Designing a nanobody against an HPr family phosphocarrier protein

The target was an HPr family phosphocarrier protein from Lentisphaerota: MASKTVTIQNPHGIHVRPAMLIVKATQGYSGTITVCRPGETEINLNSALALMALALRLGDTVTVCVNGPDEKQKCNEISELIASKFDFPDT

The starting nanobody, numbered sequentially along its chain: DVQLVESGGGLVQPGGSLRLSCAASESISNFFLVAWYRQGPGEQRELVAVIFRSGLTEYADSVKGRFTISRDNAKNMVYLLMSNLRPEDTAVYYCNRINREPWGQGTQVTVSS

The two are predicted to dock like this:
């Protein structure tokens, strides 16, 4: 198992567009990828709805956990994505 | 550290096309994703398009149907084919492994009649 704690840098938090991109980034991985707020129950990153339910906002911290093939590299990749400024312009 | 170098920008008329290139200093088959960003005058850098290692892509709504991101692992290149360009597409375009330092110098795209 690999884990990394990161801070949300997306100005509008993890709303539907960022959440869908994050879930899309996990597609095809054969292991498990979960996130949680500090001290809270993990949720699987295969659901944009579950991720949005965490209501992550700019400045919040989350811990990413990965268990599976190349878990250290995958954990770094997903953690960096979550901590990125990747909000698409408004439609 | 991996370096990504942008090229292919220029001056083009509205409705025109350009293909931007992103050259990597090492094999892009190992990159989880590559993204194109752009920054217009006085604006923040904004995400335009993403291509994942899996081949999946995603686009900003303002460019859907006009821009195509692609990759060529053999040449270590990522491309952004821009069609039907508009004045609001004027910006410096950057490729990056999603908001990671260092950023390249970018390539200027200017859409003006």

All structures and binding changes here came from a computer model that scored predicted interfaces, and none was measured.

Round 1 tried Leu56→Gln + Ile98→Asn + Arg100→Glu, which was predicted to diminish binding. The mutations made two greasy side chains in CDR2 and CDR3 polar and reversed a CDR3 charge. Neither design could be placed reliably on the target, so contacts could not explain the drop. The starting nanobody remained the incumbent, the best design so far.

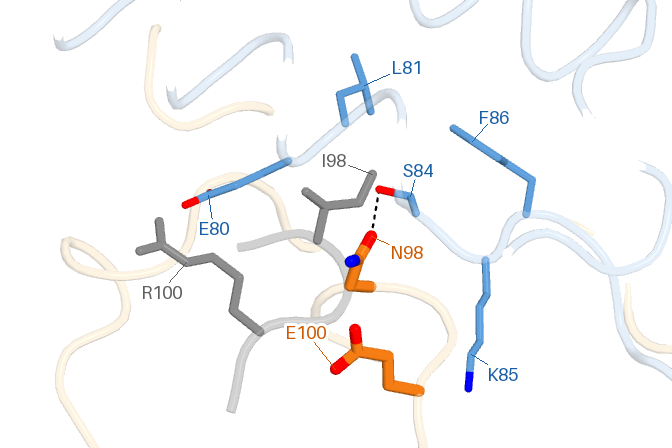
Ile98→Asn and Arg100→Glu with target Glu80, Leu81 and Phe86, showing old side chains in gray, new ones in orange and target residues in blue. These views use one predicted model apiece and draw its polar contacts as dashes; the description keeps to bonds found in a majority of the models.

Ser54→Asn, in round 2, was predicted to be tolerated, with no real gain. One small polar CDR2 residue replaced another, the binding mode stayed uncertain, and the mutation was left behind.

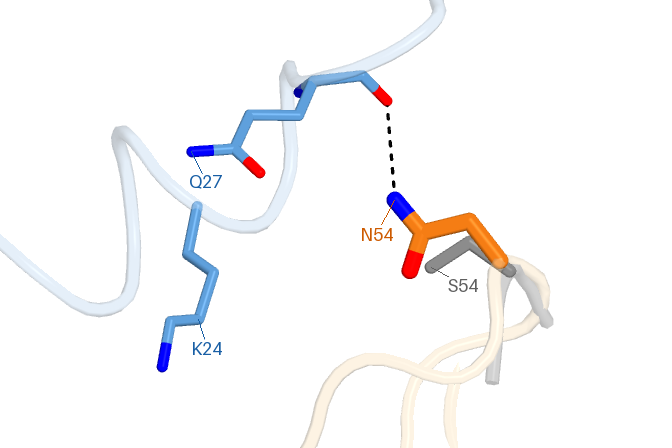
Ser54→Asn with target Lys24 and Gln27.

In round 3, Arg100→His came out about level with the incumbent by the score. The shorter, mostly neutral histidine in CDR3 only grazed the target's Glu80, and it was not kept.

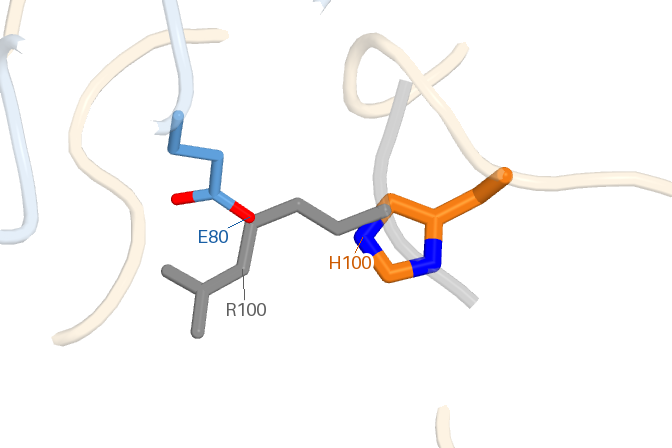
Arg100→His with target Glu80.

Round 4 tested Leu33→Phe, which was expected to make little difference. An aromatic ring at this CDR1 position brought no dependable docking, so leucine stayed.

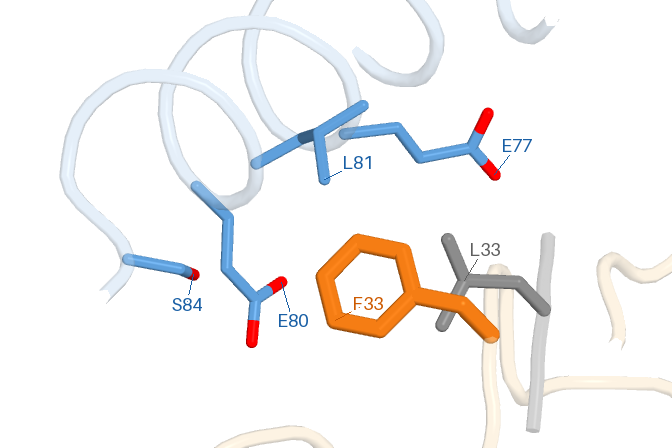
Leu33→Phe with target Glu77, Glu80, Leu81 and Ser84.

Phe32→Arg + Val50→Gly, in round 5, was predicted to be damaging and was dropped. The pair put a charge into CDR1 and removed a side chain from CDR2. Losing hydrophobic surface may have mattered, but neither design had trustworthy contacts to compare.

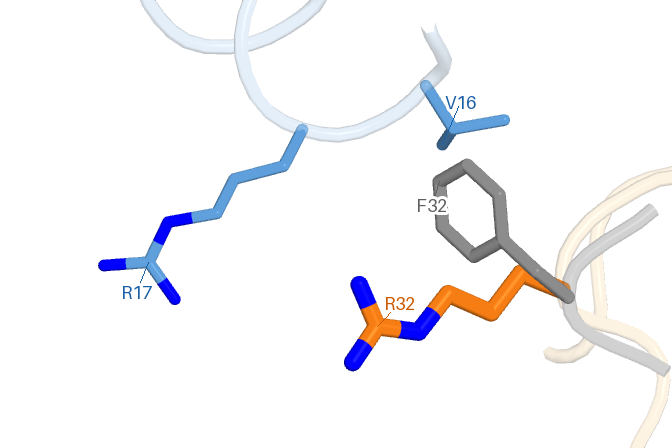
Phe32→Arg with target Val16 and Arg17, the old binder laid onto the new pose.

Round 6 made a single CDR2 mutation, Glu58→Asp, and it was predicted to boost binding. The nanobody now settled into a credible pose, with Asp58 forming a salt bridge to the target's Arg17 and resting against its Phe88. Aspartate carries the same charge as glutamate on a side chain one carbon shorter, so the benefit probably came from better placement or lower flexibility. This design became the incumbent.

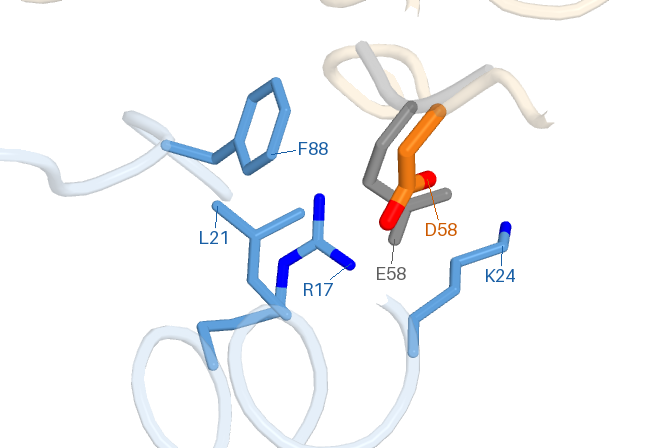
Glu58→Asp with target Arg17, Leu21, Lys24 and Phe88.

Round 7's Phe32→Pro + Leu56→Trp was expected to hurt badly. In the incumbent, Phe32 lay against the target's Ala25 and Glu77, and Leu56 against its Lys24 and Gln27. The variant had no reliable pose and was discarded. Proline could have distorted CDR1, or tryptophan could have crowded the CDR2 contact, but the two effects could not be separated.

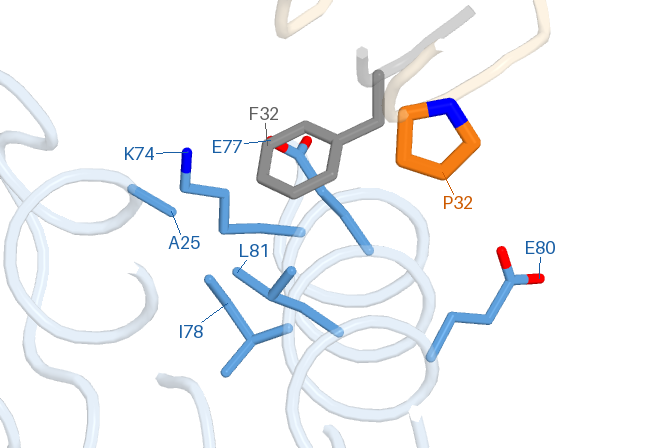
Phe32→Pro with target Ala25, Glu77 and Leu81.

Ile98→Thr, in round 8, was inferior by the score. Ile98 in CDR3 had nestled against the target's Phe86, and with threonine the docking became uncertain. Both residues branch near the backbone, but threonine is smaller and carries a hydroxyl, which suggested that this aromatic patch preferred a fully hydrophobic partner. Isoleucine stayed.

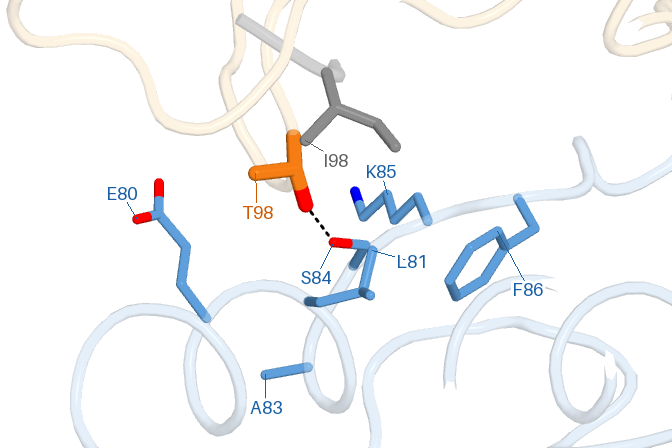
Ile98→Thr with target Leu81, Lys85 and Phe86.

Round 9 combined Phe32→Leu + Leu33→Gly + Asp58→Phe and was predicted to diminish binding sharply. The mutations shrank the side chain facing target Ala25 and Glu77, removed one that brushed Leu81, and took away the charge paired with Arg17. No convincing pose survived, and the set was rejected. The lost salt bridge was a plausible cause, though no one mutation could be blamed.

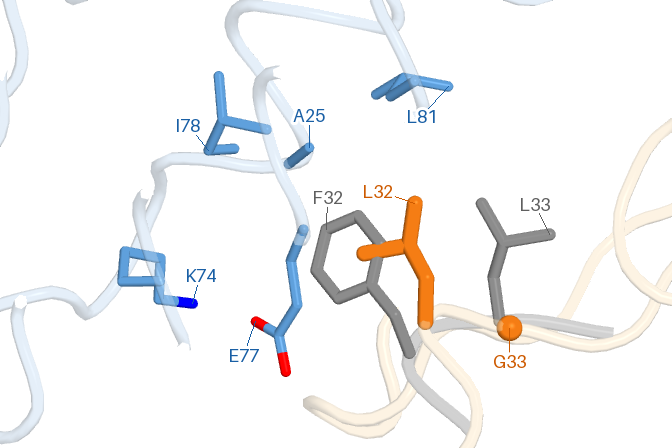
Phe32→Leu and Leu33→Gly with target Ala25, Glu77 and Leu81, the variant laid onto the earlier design's pose.

In round 10, Phe32→Asn was predicted to be damaging. A small polar amide replaced the ring that had covered target Ala25 and Glu77, and the model could no longer place the nanobody with confidence. Alanine's methyl group and the carbon stem of glutamate probably favored a nonpolar neighbor. The incumbent stood.

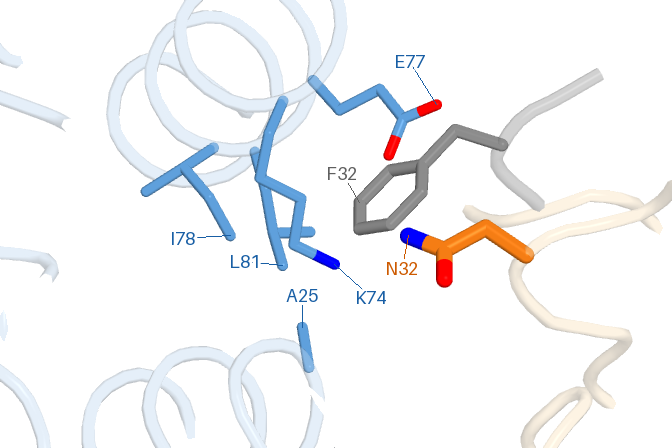
Phe32→Asn with target Ala25, Glu77 and Leu81.

Phe32→Pro + Leu33→Val + Phe52→Leu, in round 11, was far inferior by the score. Besides altering both CDR1 residues, it removed the CDR2 ring that sat on the target's Leu21 and Ala25. All three replacements were nonpolar, yet the pose was lost, hinting that size and backbone shape also mattered. None was retained.

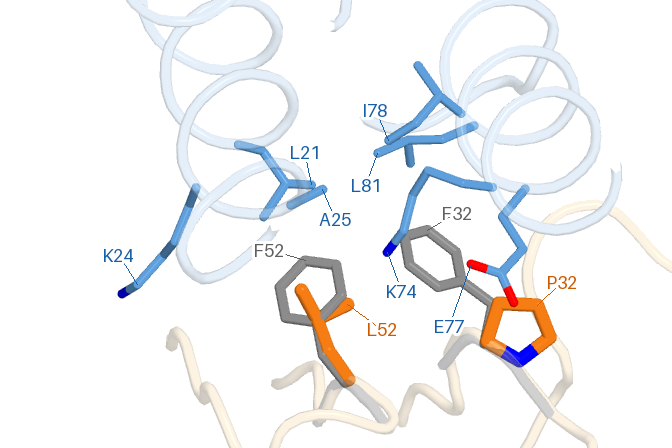
Phe32→Pro and Phe52→Leu with target Leu21, Ala25 and Glu77, the variant laid onto the earlier design's pose.

Round 12 tried Phe32→Trp, which was expected to hurt. Tryptophan kept the aromatic character, but the fit against target Ala25 and Glu77 gave way to an uncertain pose. The double ring may have been too bulky for this spot, and it was not adopted.

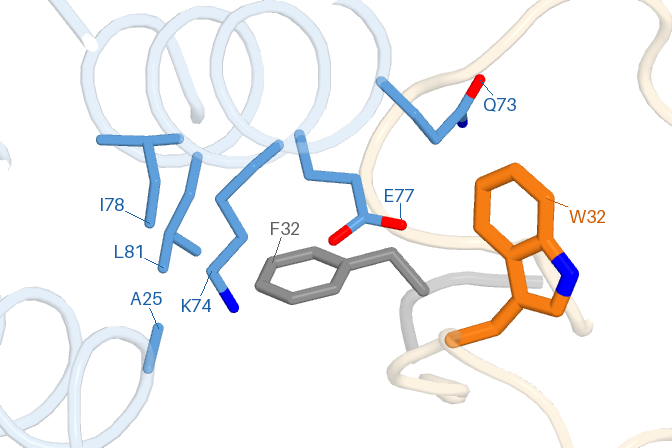
Phe32→Trp with target Ala25, Lys74, Glu77 and Leu81.

In round 13, Phe32→Lys + Phe52→Ala was predicted to be severely damaging. Lysine might in principle have paired with the target's Glu77, but no dependable pose emerged. Stripping away both rings around target Ala25 probably cost too much hydrophobic contact, and the incumbent was unchanged.

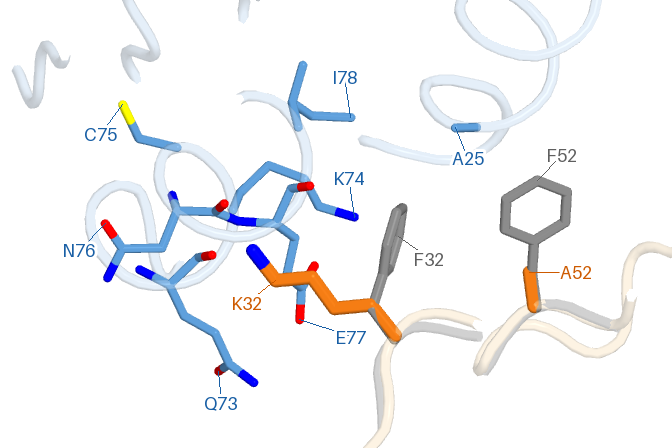
Phe32→Lys and Phe52→Ala with target Ala25, Lys74 and Glu77, the variant laid onto the earlier design's pose.

Round 14's Phe32→Leu + Leu56→Ala + Asn99→Gly was predicted to be advantageous. Leu32 preserved the packing against target Ala25 and Glu77, so an aromatic ring was not essential there, and round 9's result more likely reflected its other mutations. Ala56 gave up leucine's contacts with Lys24 and Gln27, and Gly99 in CDR3 lost a faint touch on Lys85. Meanwhile the nanobody's Ile98 gained contact with target Leu81. Smaller side chains may have let the loops settle more closely, although the credit could not be divided. All three mutations entered the new incumbent.

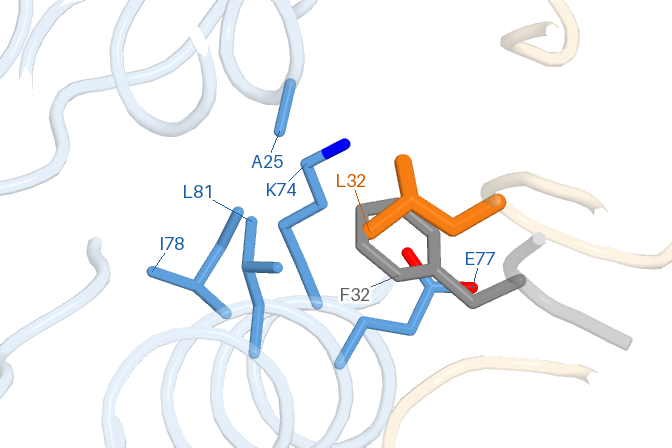
Phe32→Leu with target Ala25, Glu77 and Leu81.

Asn30→Ser + Arg100→Lys, in round 15, was predicted to boost binding greatly. Ser30 in CDR1 let go of a marginal contact with target Glu77, while Lys100 kept the salt bridge that arginine had made with Glu80.

The larger change was a shift in the whole pose, which rearranged the nanobody's framework contacts. Its Tyr37 traded a hydrogen bond to the backbone of target Lys85 for packing against Phe88. Its Gln44 came to rest on target Pro89 and hydrogen-bonded to that residue's backbone, while Glu46 left Pro89 and Leu47 left Phe86. The new seating may have accounted for the gain, since neither mutated residue added a contact. Both mutations were carried forward.

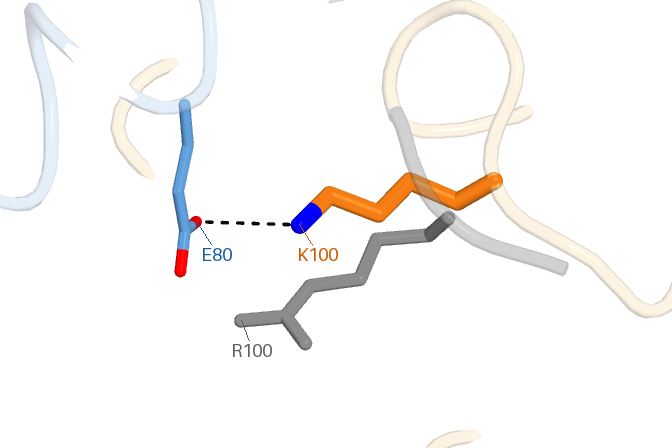
Arg100→Lys with target Glu80, the old binder laid onto the new pose.

In round 16, Ser54→Gly + Tyr59→Trp was far inferior by the score and was set aside. In CDR2, Gly54 lost serine's slight contact with target Gln27. Trp59 made a backbone hydrogen bond to Arg17, which tyrosine had only skimmed. These small changes did not explain so large a drop.

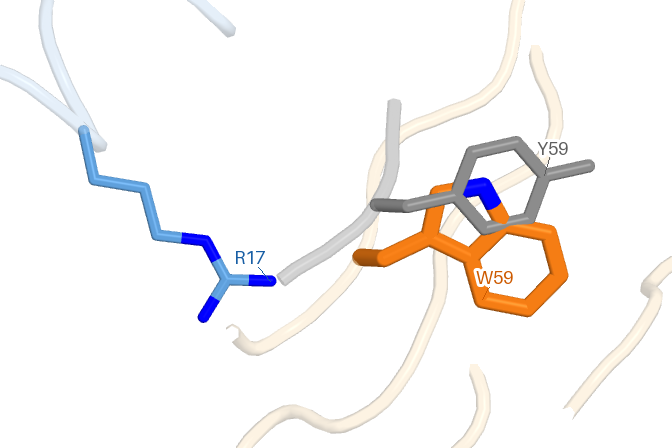
Tyr59→Trp with target Arg17.

Round 17 tested Ser54→Phe + Asp58→Asn + Tyr59→Asn, which was expected to hurt considerably. Phe54 found the target's Ala25, but the nanobody's Leu32 lost its own contact there, and Gln44 came away from Pro89. Asn59 made no lasting contact. Asn58 still leaned on target Leu21 but lacked the salt bridges that Asp58 by then formed with both Arg17 and Lys24. Neutralizing that charge was a likely contributor, although it was never tested alone. The incumbent held.

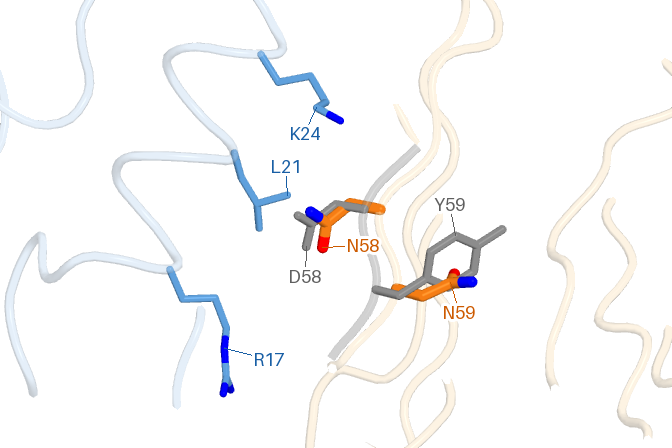
Asp58→Asn and Tyr59→Asn with target Arg17, Leu21 and Lys24.

The best design overall was the one from round 15, carrying Asn30→Ser + Phe32→Leu + Leu56→Ala + Glu58→Asp + Asn99→Gly + Arg100→Lys. It was predicted to bind far better than the start, with moderate confidence in its modelled interface.

Its sequence was: DVQLVESGGGLVQPGGSLRLSCAASESISSFLLVAWYRQGPGEQRELVAVIFRSGATDYADSVKGRFTISRDNAKNMVYLLMSNLRPEDTAVYYCNRIGKEPWGQGTQVTVSS

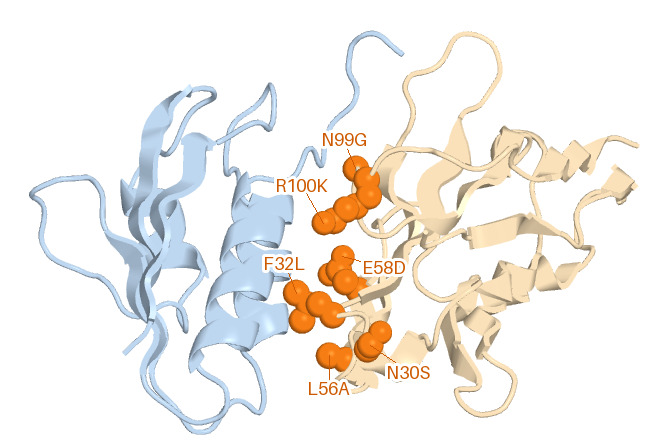
The whole final complex, with the target in pale blue, the binder in pale orange and side chains that differ from the start as orange spheres.

Taken together, the predictions favored a hydrophobic center flanked by complementary charges. On the nanobody, Val50, Phe52, Leu32 and Leu33 covered the target's helical patch of Leu21, Ala25 and Leu81, and Ile98 met Phe86. Position 32 suited leucine or phenylalanine. Around that center, the model favored a short acidic side chain at 58 for target Arg17 and Lys24, and lysine at 100 for Glu80. The nanobody's Arg53 also paired with Glu77, though it sat close to the like charge of Lys74.

The framework held the target's tail, with Tyr37, Arg45 and Trp103 against Phe88, and Gln39, Gln44 and Arg45 hydrogen-bonding around Pro89 and Thr91. Those nanobody positions were never varied, so their preferences remained untested. The predictions argued against asparagine or tryptophan at 32 and threonine at 98. Less directly, because the mutations came in groups, they also disfavored proline or a positive charge at 32, a smaller side chain at 52, replacing Ser54 and Tyr59 together, and losing the negative charge at 58.